Scientist: The target is a cupin-superfamily mannose-6-phosphate isomerase from Saccharopolyspora: MTARAVVVHAGDAEIIQAGTTQTLLADSSATGGVTGANLISIPAGGDGAHPHVHEKSAEVFYVLDGAMEILLDDRIETVGKGGFVVVPPGVPHAFAATADSAVEIFIYIAPGVDRFDFFRLLQRITRGEEPESALEDVQDRYDVHFTTSPVWDAAGRR

The starting nanobody, numbered sequentially along its chain, is: QVQLQESGGGLVQAGDSLRLSCTTSGSTFSKLDMGWFRQAPGEEREFGASITSGGKTEYADSVKGRFTISRDNAKNTVYLQMNSLKAEDTAVYYCAAKPSSLLPYGGRYKYWGQGTQVTVSS

Co-folded model of the target and the binder:
Amino acid sequence: MTARAVVVHAGDAEIIQAGTTQTLLADSSATGGVTGANLISIPAGGDGAHPHVHEKSAEVFYVLDGAMEILLDDRIETVGKGGFVVVPPGVPHAFAATADSAVEIFIYIAPGVDRFDFFRLLQRITRGEEPESALEDVQDRYDVHFTTSPVWDAAGRR
Amino acid sequence: QVQLQESGGGLVQAGDSLRLSCTTSGSTFSKLDMGWFRQAPGEEREFGASITSGGKTEYADSVKGRFTISRDNAKNTVYLQMNSLKAEDTAVYYCAAKPSSLLPYGGRYKYWGQGTQVTVSS
Repeated sequence: MTARAVVVHAGDAEIIQAGTTQTLLADSSATGGVTGANLISIPAGGDGAHPHVHEKSAEVFYVLDGAMEILLDDRIETVGKGGFVVVPPGVPHAFAATADSAVEIFIYIAPGVDRFDFFRLLQRITRGEEPESALEDVQDRYDVHFTTSPVWDAAGRR
Repeated sequence: QVQLQESGGGLVQAGDSLRLSCTTSGSTFSKLDMGWFRQAPGEEREFGASITSGGKTEYADSVKGRFTISRDNAKNTVYLQMNSLKAEDTAVYYCAAKPSSLLPYGGRYKYWGQGTQVTVSS
């Protein structure tokens, strides 16, 4: 396959609404399998992904604005604007906006996994068009393996 | 809006048993995941036990085999049966709830009770 450069200008990306706002930049197939990238915006006090593991990809978080709380294995960090996190494959993680501030995060995975259909599924579920049980059947396909975290659960807020 | 009310705390001796109850209001209890958490003075709040809307349970290692979480959907109540209590179990125990969901944004407990004191003396 001949690789092509990928360009997404401001305002041109597909937007997904599923409790959070996802801006879809480049899926794995668009990059020849080497990467995937999206943005996520989470309102103040809102949750992002609950605890999960990726078996194939490292996941990179770069905070563009605000601050996030992120579970990394068995600890929680607060990471503000300009902060950078790499989550290797196999490491449990979860993230959320802080209680006081929305957050905007650039997310990058390597190697890539086609995952934009997963985000589109989340939107359909949020709209009542698909049952939540559809998420149980796709974890291997999208390399998103949900788990639990006592540390994350104990840090829940009002 | 979900409101939670704990009861059943008190002073007991090491080796005793105690049963905590938590009654919910303001939402459909059968659609909630429930948990018990505890906080000793000067420590971070820690997970004790949880039970999903479907009845699946999890326990912290420190209480596994001694504590049992259960729910009664007809009474909108979750229970924590605490057996073989130890001094290290002394804490304020909090009931917590979250909507059952597999969606990313539904991961943390967001409704919390006021807590009930459990004190275990030697």

All structures and binding outcomes here are computed predictions, not laboratory measurements.

Is the first step, L102N with P104M in the binder's CDR3, predicted to be an improvement?

Colleague: No, it is a large predicted setback from the reference, meaning the best design so far. L102 rests against the target's E132 and L135, while P104 touches target L122 and makes a backbone hydrogen bond with target H50. The variant has no reliable pose. A polar residue at 102 and a looser backbone at 104 could each contribute.

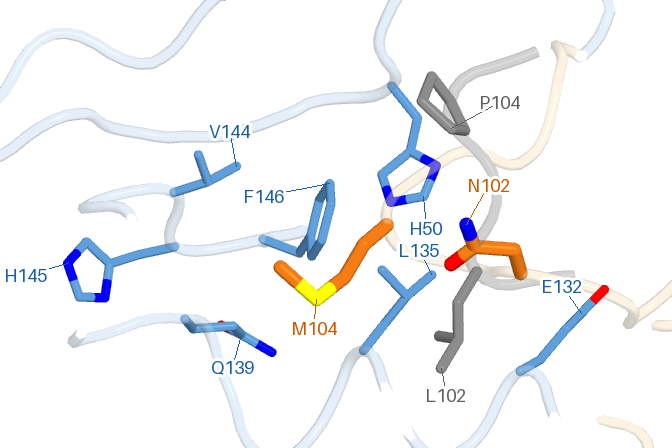
L102N and P104M are laid onto the reference pose near target H50, E132 and L135, with old side chains gray, new ones orange and target residues blue. In every panel, a dashed line is a polar contact in that particular model; a bond that most other predictions lack is treated as absent in the text.

Scientist: How does P104G alone compare with the reference?

Colleague: It falls short in predicted affinity, and its placement is uncertain. Glycine could still make the backbone bond to target H50, so the likelier costs are the ring's contact with target L122 and its stiffening of the loop.

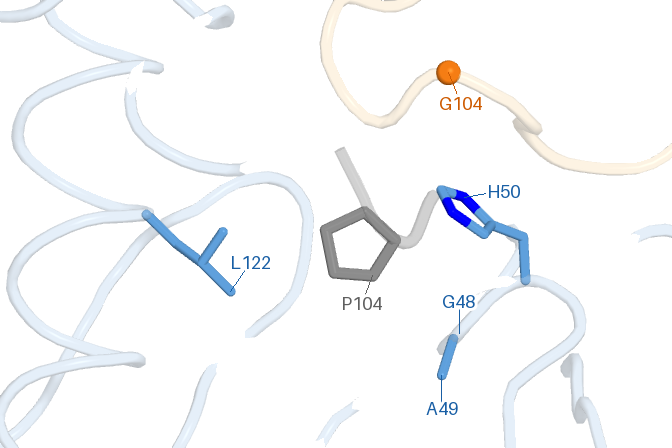
P104G is overlaid on the reference pose beside target H50 and L122.

Scientist: Is S101P with L102P likely to gain or lose affinity?

Colleague: Likely to lose a great deal. Both original residues hydrogen-bond to target E132, L102 through its backbone. Proline has neither a hydroxyl nor a backbone NH to donate, so both bonds may go, though there is no dependable pose to check.

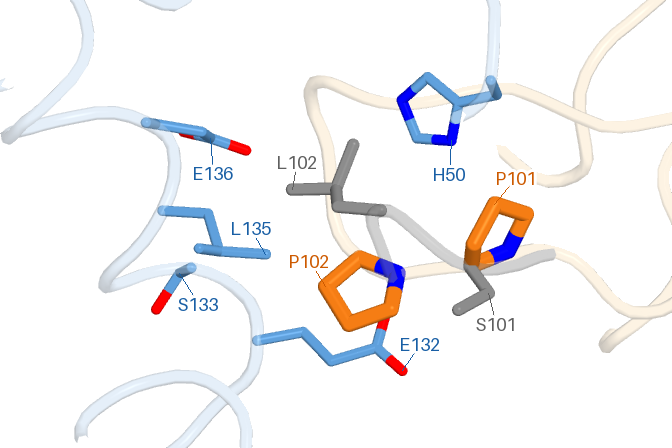
S101P and L102P are laid onto the reference pose near target E132 and L135.

Scientist: Is Y109T, further along CDR3, bad news for binding?

Colleague: Yes, the prediction is very bad news. Y109 lies against target D153 and pairs its backbone with that of target R157. The variant finds no convincing placement. Threonine keeps the backbone groups, which points to the missing aromatic ring as a possible cause.

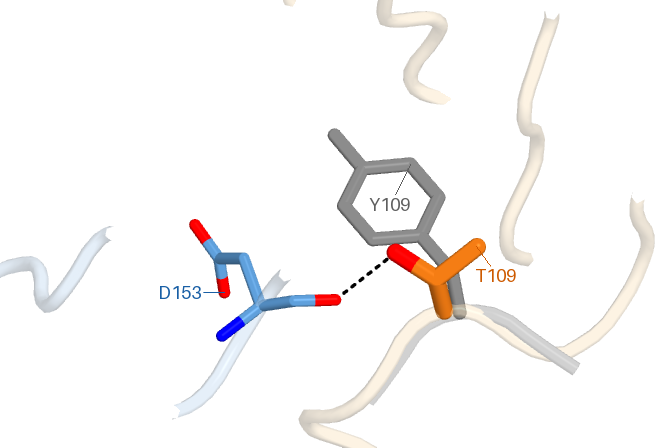
Y109T is shown beside target D153.

Scientist: Imagine a binder differing from the reference only by L102F. How would its affinity compare?

Colleague: It is predicted to be lower. Phenylalanine is still hydrophobic, but its broad, rigid ring may fit less well against target E132 and L135. Its actual contacts remain uncertain.

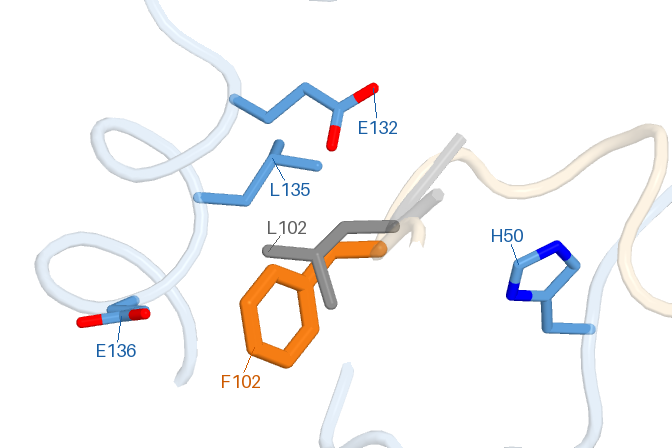
L102F is shown with target E132, L135 and E136.

Scientist: Is L102P by itself predicted to improve on the reference?

Colleague: No, it is a long way backward in the prediction, with no trustworthy pose. Proline probably sacrifices both the backbone bond to target E132 and leucine's reach toward target L135. It is damaging without S101P, so the earlier pair says little about serine.

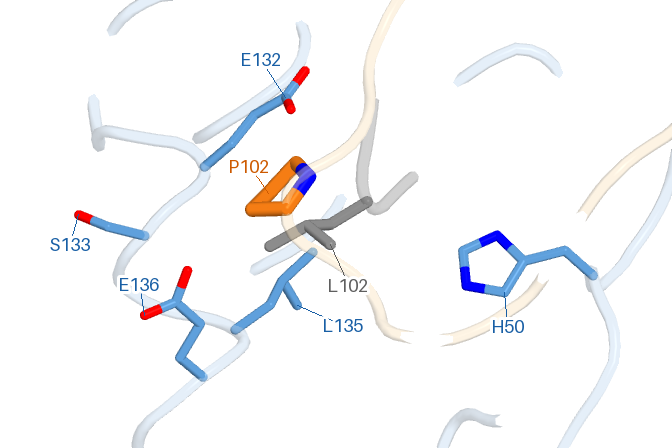
L102P is overlaid on the reference pose near target E132, S133 and L135.

Scientist: How does E58D, in CDR2, compare in affinity?

Colleague: It is computed to fall far short. E58 hydrogen-bonds to target T148. Aspartate keeps the charge but is one carbon shorter and may not reach. Without a settled pose, that hardly explains the size of the loss.

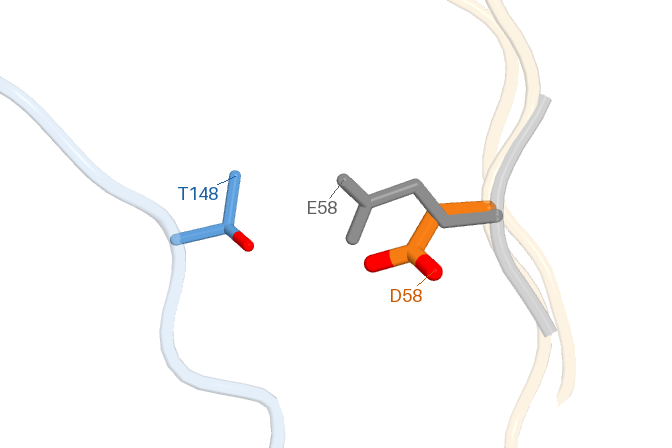
E58D is shown next to target T148.

Scientist: Would L103E with Y109R gain or lose affinity?

Colleague: It is expected to lose heavily, and cannot be placed reliably. Binder L103 meets target I125, a hydrophobic contact that should suit a carboxylate poorly. Arginine at 109 might pair with target D153, but gives up the ring resting there. Either substitution could be responsible.

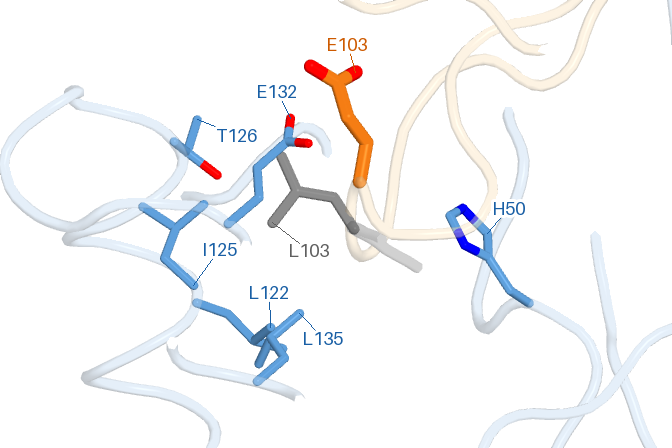
L103E is shown among target L122, I125, T126 and E132.

Scientist: Is Y105F with G107N, both in CDR3, bad news for binding?

Colleague: No, it's good news in the prediction, and this pair becomes the reference. Y105 only grazes target D47 and G48, whereas F105 settles against target A18, G19, D47 and T126. G107 just brushes target D47 and H50, whereas N107 hydrogen-bonds to H50. The binder's G106 also gains a backbone bond to D47, although its R108 and W112 lose contact with target G156 and R158, respectively. Dropping the hydroxyl may let the ring sit closer while the amide adds a polar anchor, but neither substitution can take the credit alone.

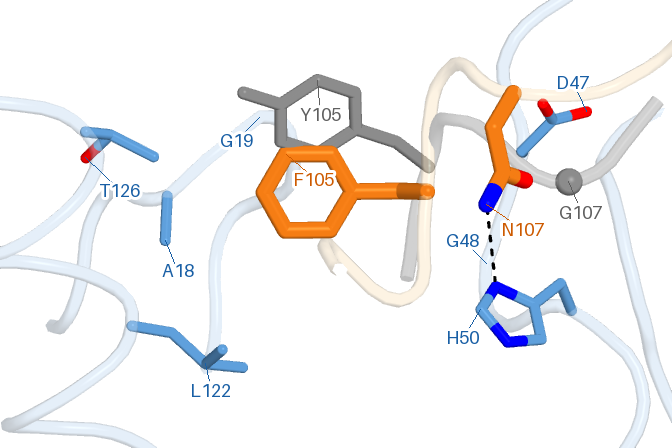
Y105F and G107N are shown with target A18, G19, D47, H50 and T126.

Scientist: Imagine this new reference with S101A and P104Y. How would its affinity compare?

Colleague: Much lower, as modelled, with no clear pose. Alanine lacks the hydroxyl for bonding to target E132. Tyrosine frees the backbone at 104 and may be too bulky where proline now nestles against target L122 and F146. Their effects can't be separated here.

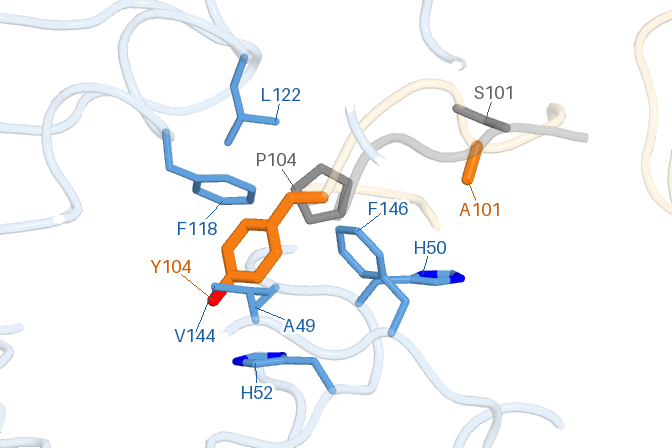
S101A and P104Y are shown with target H50, L122 and F146.

Scientist: Is N107T predicted to be an improvement?

Colleague: No, it is predicted to be much worse. Threonine still touches target H50, but the hydrogen bond disappears, perhaps because its short, branched side chain cannot reach as the amide does. Binder F105 loses contact with target D47 and T126, and G106 loses its bond to D47. New contacts from F105 to target G48, and from binder R108 to target D47 and G156, apparently don't compensate.

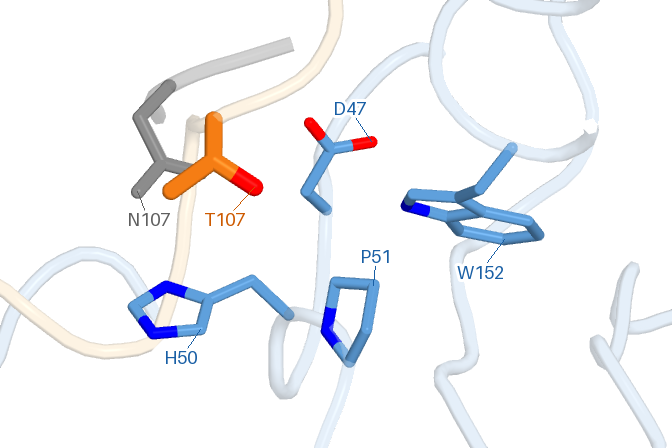
N107T is shown near target D47, H50 and W152.

Scientist: How does P104V with R108V compare with the reference?

Colleague: Its predicted affinity falls far short, and its placement is unresolved. R108, in CDR3, forms a salt bridge with target E69, hydrogen-bonds to the backbone of target A155, and lies along target D47 and W152. Valine has neither the charge nor the length for that, though losing proline beside target H50 could also contribute.

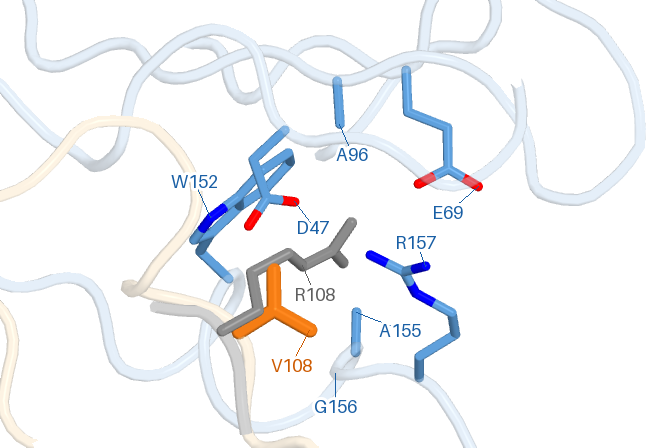
R108V is laid onto the reference pose near target D47, E69, W152 and A155.

Scientist: Is L102S with G106H likely to gain or lose affinity?

Colleague: Likely to lose a lot. Serine offers little to replace leucine's surface against target E132, L135 and E136. Histidine may crowd the place where G106 brings its backbone up to target D47. Both are inferences, since no credible pose emerges.

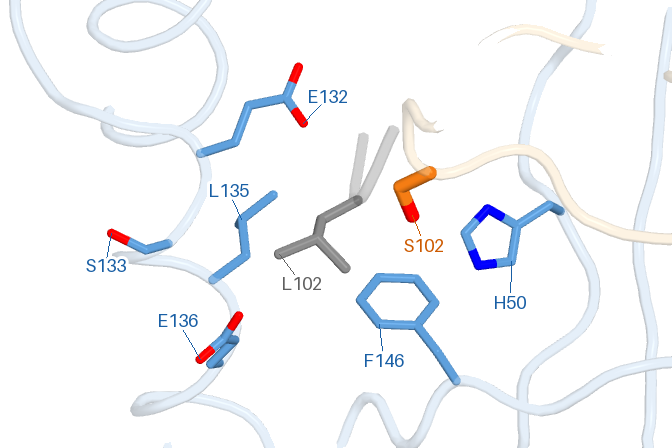
L102S is overlaid on the reference pose beside target E132, L135 and E136.

Scientist: Is P104G with N107G bad news for binding?

Colleague: Yes, the predicted loss is large. G104 only skims target H50, losing the backbone bond and the contacts with target L122 and F146. G107 also gives up its bond to H50. Binder F105 loses target A18 and T126, and binder L103 loses target E132, though R108 regains target G156. The extra glycines may leave the loop too flexible to hold its neighbours in place.

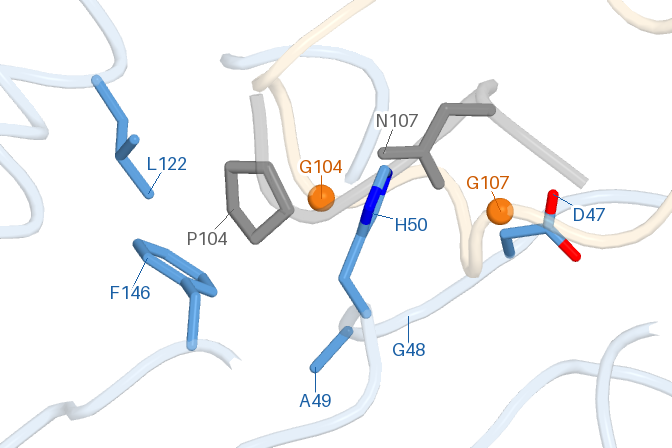
P104G and N107G are shown with target D47, H50, L122 and F146.

Scientist: Suppose the only substitutions are F105Y and R108E. How would affinity compare?

Colleague: It is expected to be far lower, and the pose is uncertain. Glutamate would bring a negative charge toward the target's acidic E69 and D47, replacing a salt bridge with probable repulsion. The restored hydroxyl at 105 may also disturb the fit near target A18 and G19.

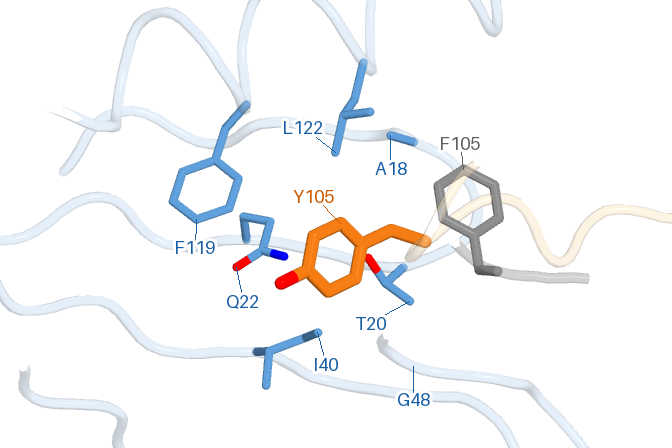
F105Y is shown among target A18, T20, Q22 and G48.

Scientist: Is E58R predicted to improve on the reference?

Colleague: No, predicted binding is roughly equal, so E58 stays. Arginine keeps touching target T148 and trades the hydrogen bond there for a salt bridge with target D153. Binder R108 gains contacts with target D47 and G156, while L102 loses target L135 and G106 loses its bond to D47. These changes may cancel. Given E58D, length seems more important here than charge.

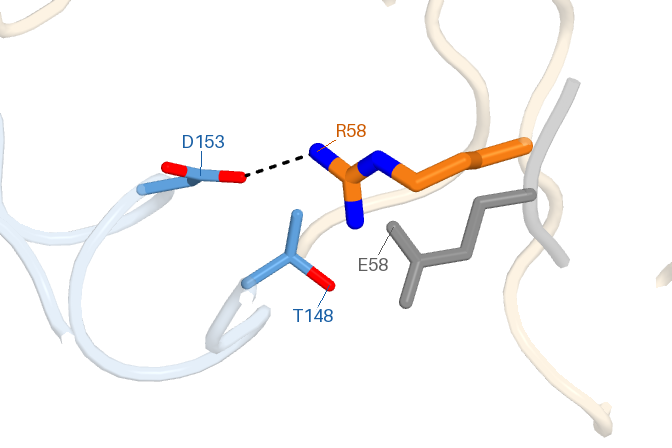
E58R is shown with target T148 and D153.

Scientist: How does F105Y with Y109K compare?

Colleague: It falls far below the reference in predicted affinity, without a dependable pose. Lysine could complement target D153 in charge, but lacks the flat surface Y109 lays against it, as do threonine and arginine. F105Y may share the blame by changing the ring beside target A18.

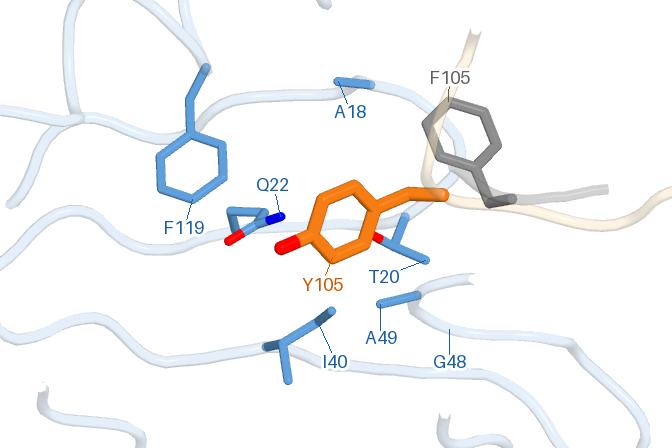
F105Y is shown near target A18, T20, I40 and F119.

Scientist: Is K110R, in CDR3, likely to gain or lose affinity?

Colleague: Likely to gain, and it becomes the reference. Lysine scarcely reaches target R157, and arginine only brushes target R157 and R158. The charge is unchanged, and these faint contacts don't explain the gain.

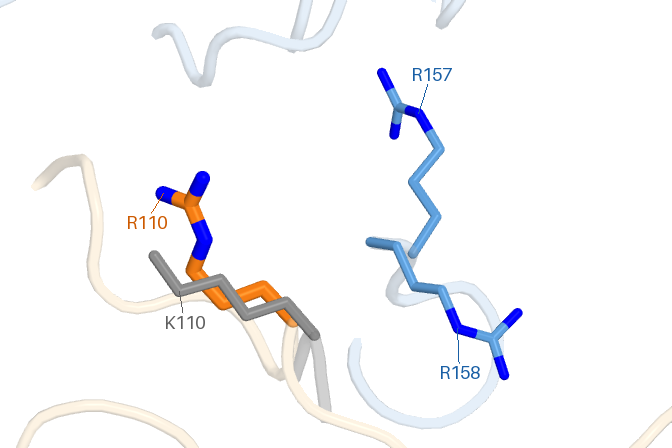
K110R is shown beside target R157 and R158.

Scientist: Which design is best overall?

Colleague: The one carrying Y105F, G107N and K110R. Its predicted binding is far better than the starting design's, with moderate confidence in the interface. Its sequence is: QVQLQESGGGLVQAGDSLRLSCTTSGSTFSKLDMGWFRQAPGEEREFGASITSGGKTEYADSVKGRFTISRDNAKNTVYLQMNSLKAEDTAVYYCAAKPSSLLPFGNRYRYWGQGTQVTVSS

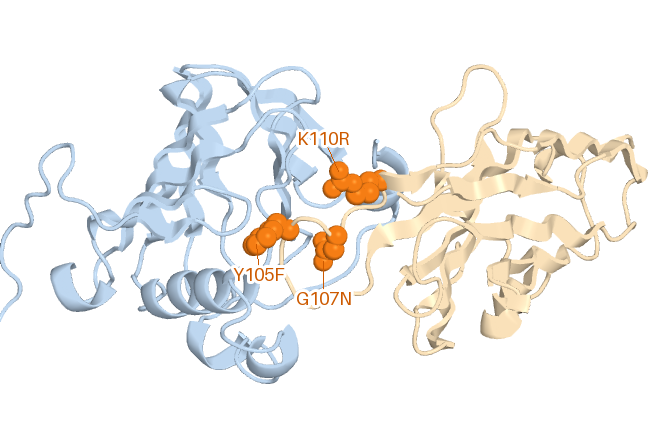
The final complex is shown with the target pale blue, the binder pale orange, and the Y105F, G107N and K110R side chains as orange spheres.

Scientist: What does this target want from a binder?

Colleague: The predictions favor a closely fitted CDR3. Serine at 101 and leucines at 102 and 103 meet the target helix around E132. Proline at 104 sits against target L122 and F146 and, like asparagine at 107, hydrogen-bonds to target H50. Phenylalanine at 105, favored together with that asparagine, covers target A18, G19 and T126, while glycine at 106 offers its backbone to target D47. Arginine at 108 reaches target E69, and tyrosine at 109 rests on target D153. Arginine is preferred at 110, for unclear reasons.

The binder's framework residues F37, R45, F47 and W112 meet the target's C-terminal stretch, though no step tests them. Position 58 appears to prefer a long side chain of either charge, although it is not among the final design's main contacts.

The predictions argue against aspartate at 58, proline or phenylalanine at 102, glycine at 104, and threonine at 107 or 109. Putting a charge at 103 or giving up the positive charge at 108 also looks unfavorable, though that evidence comes only from paired substitutions.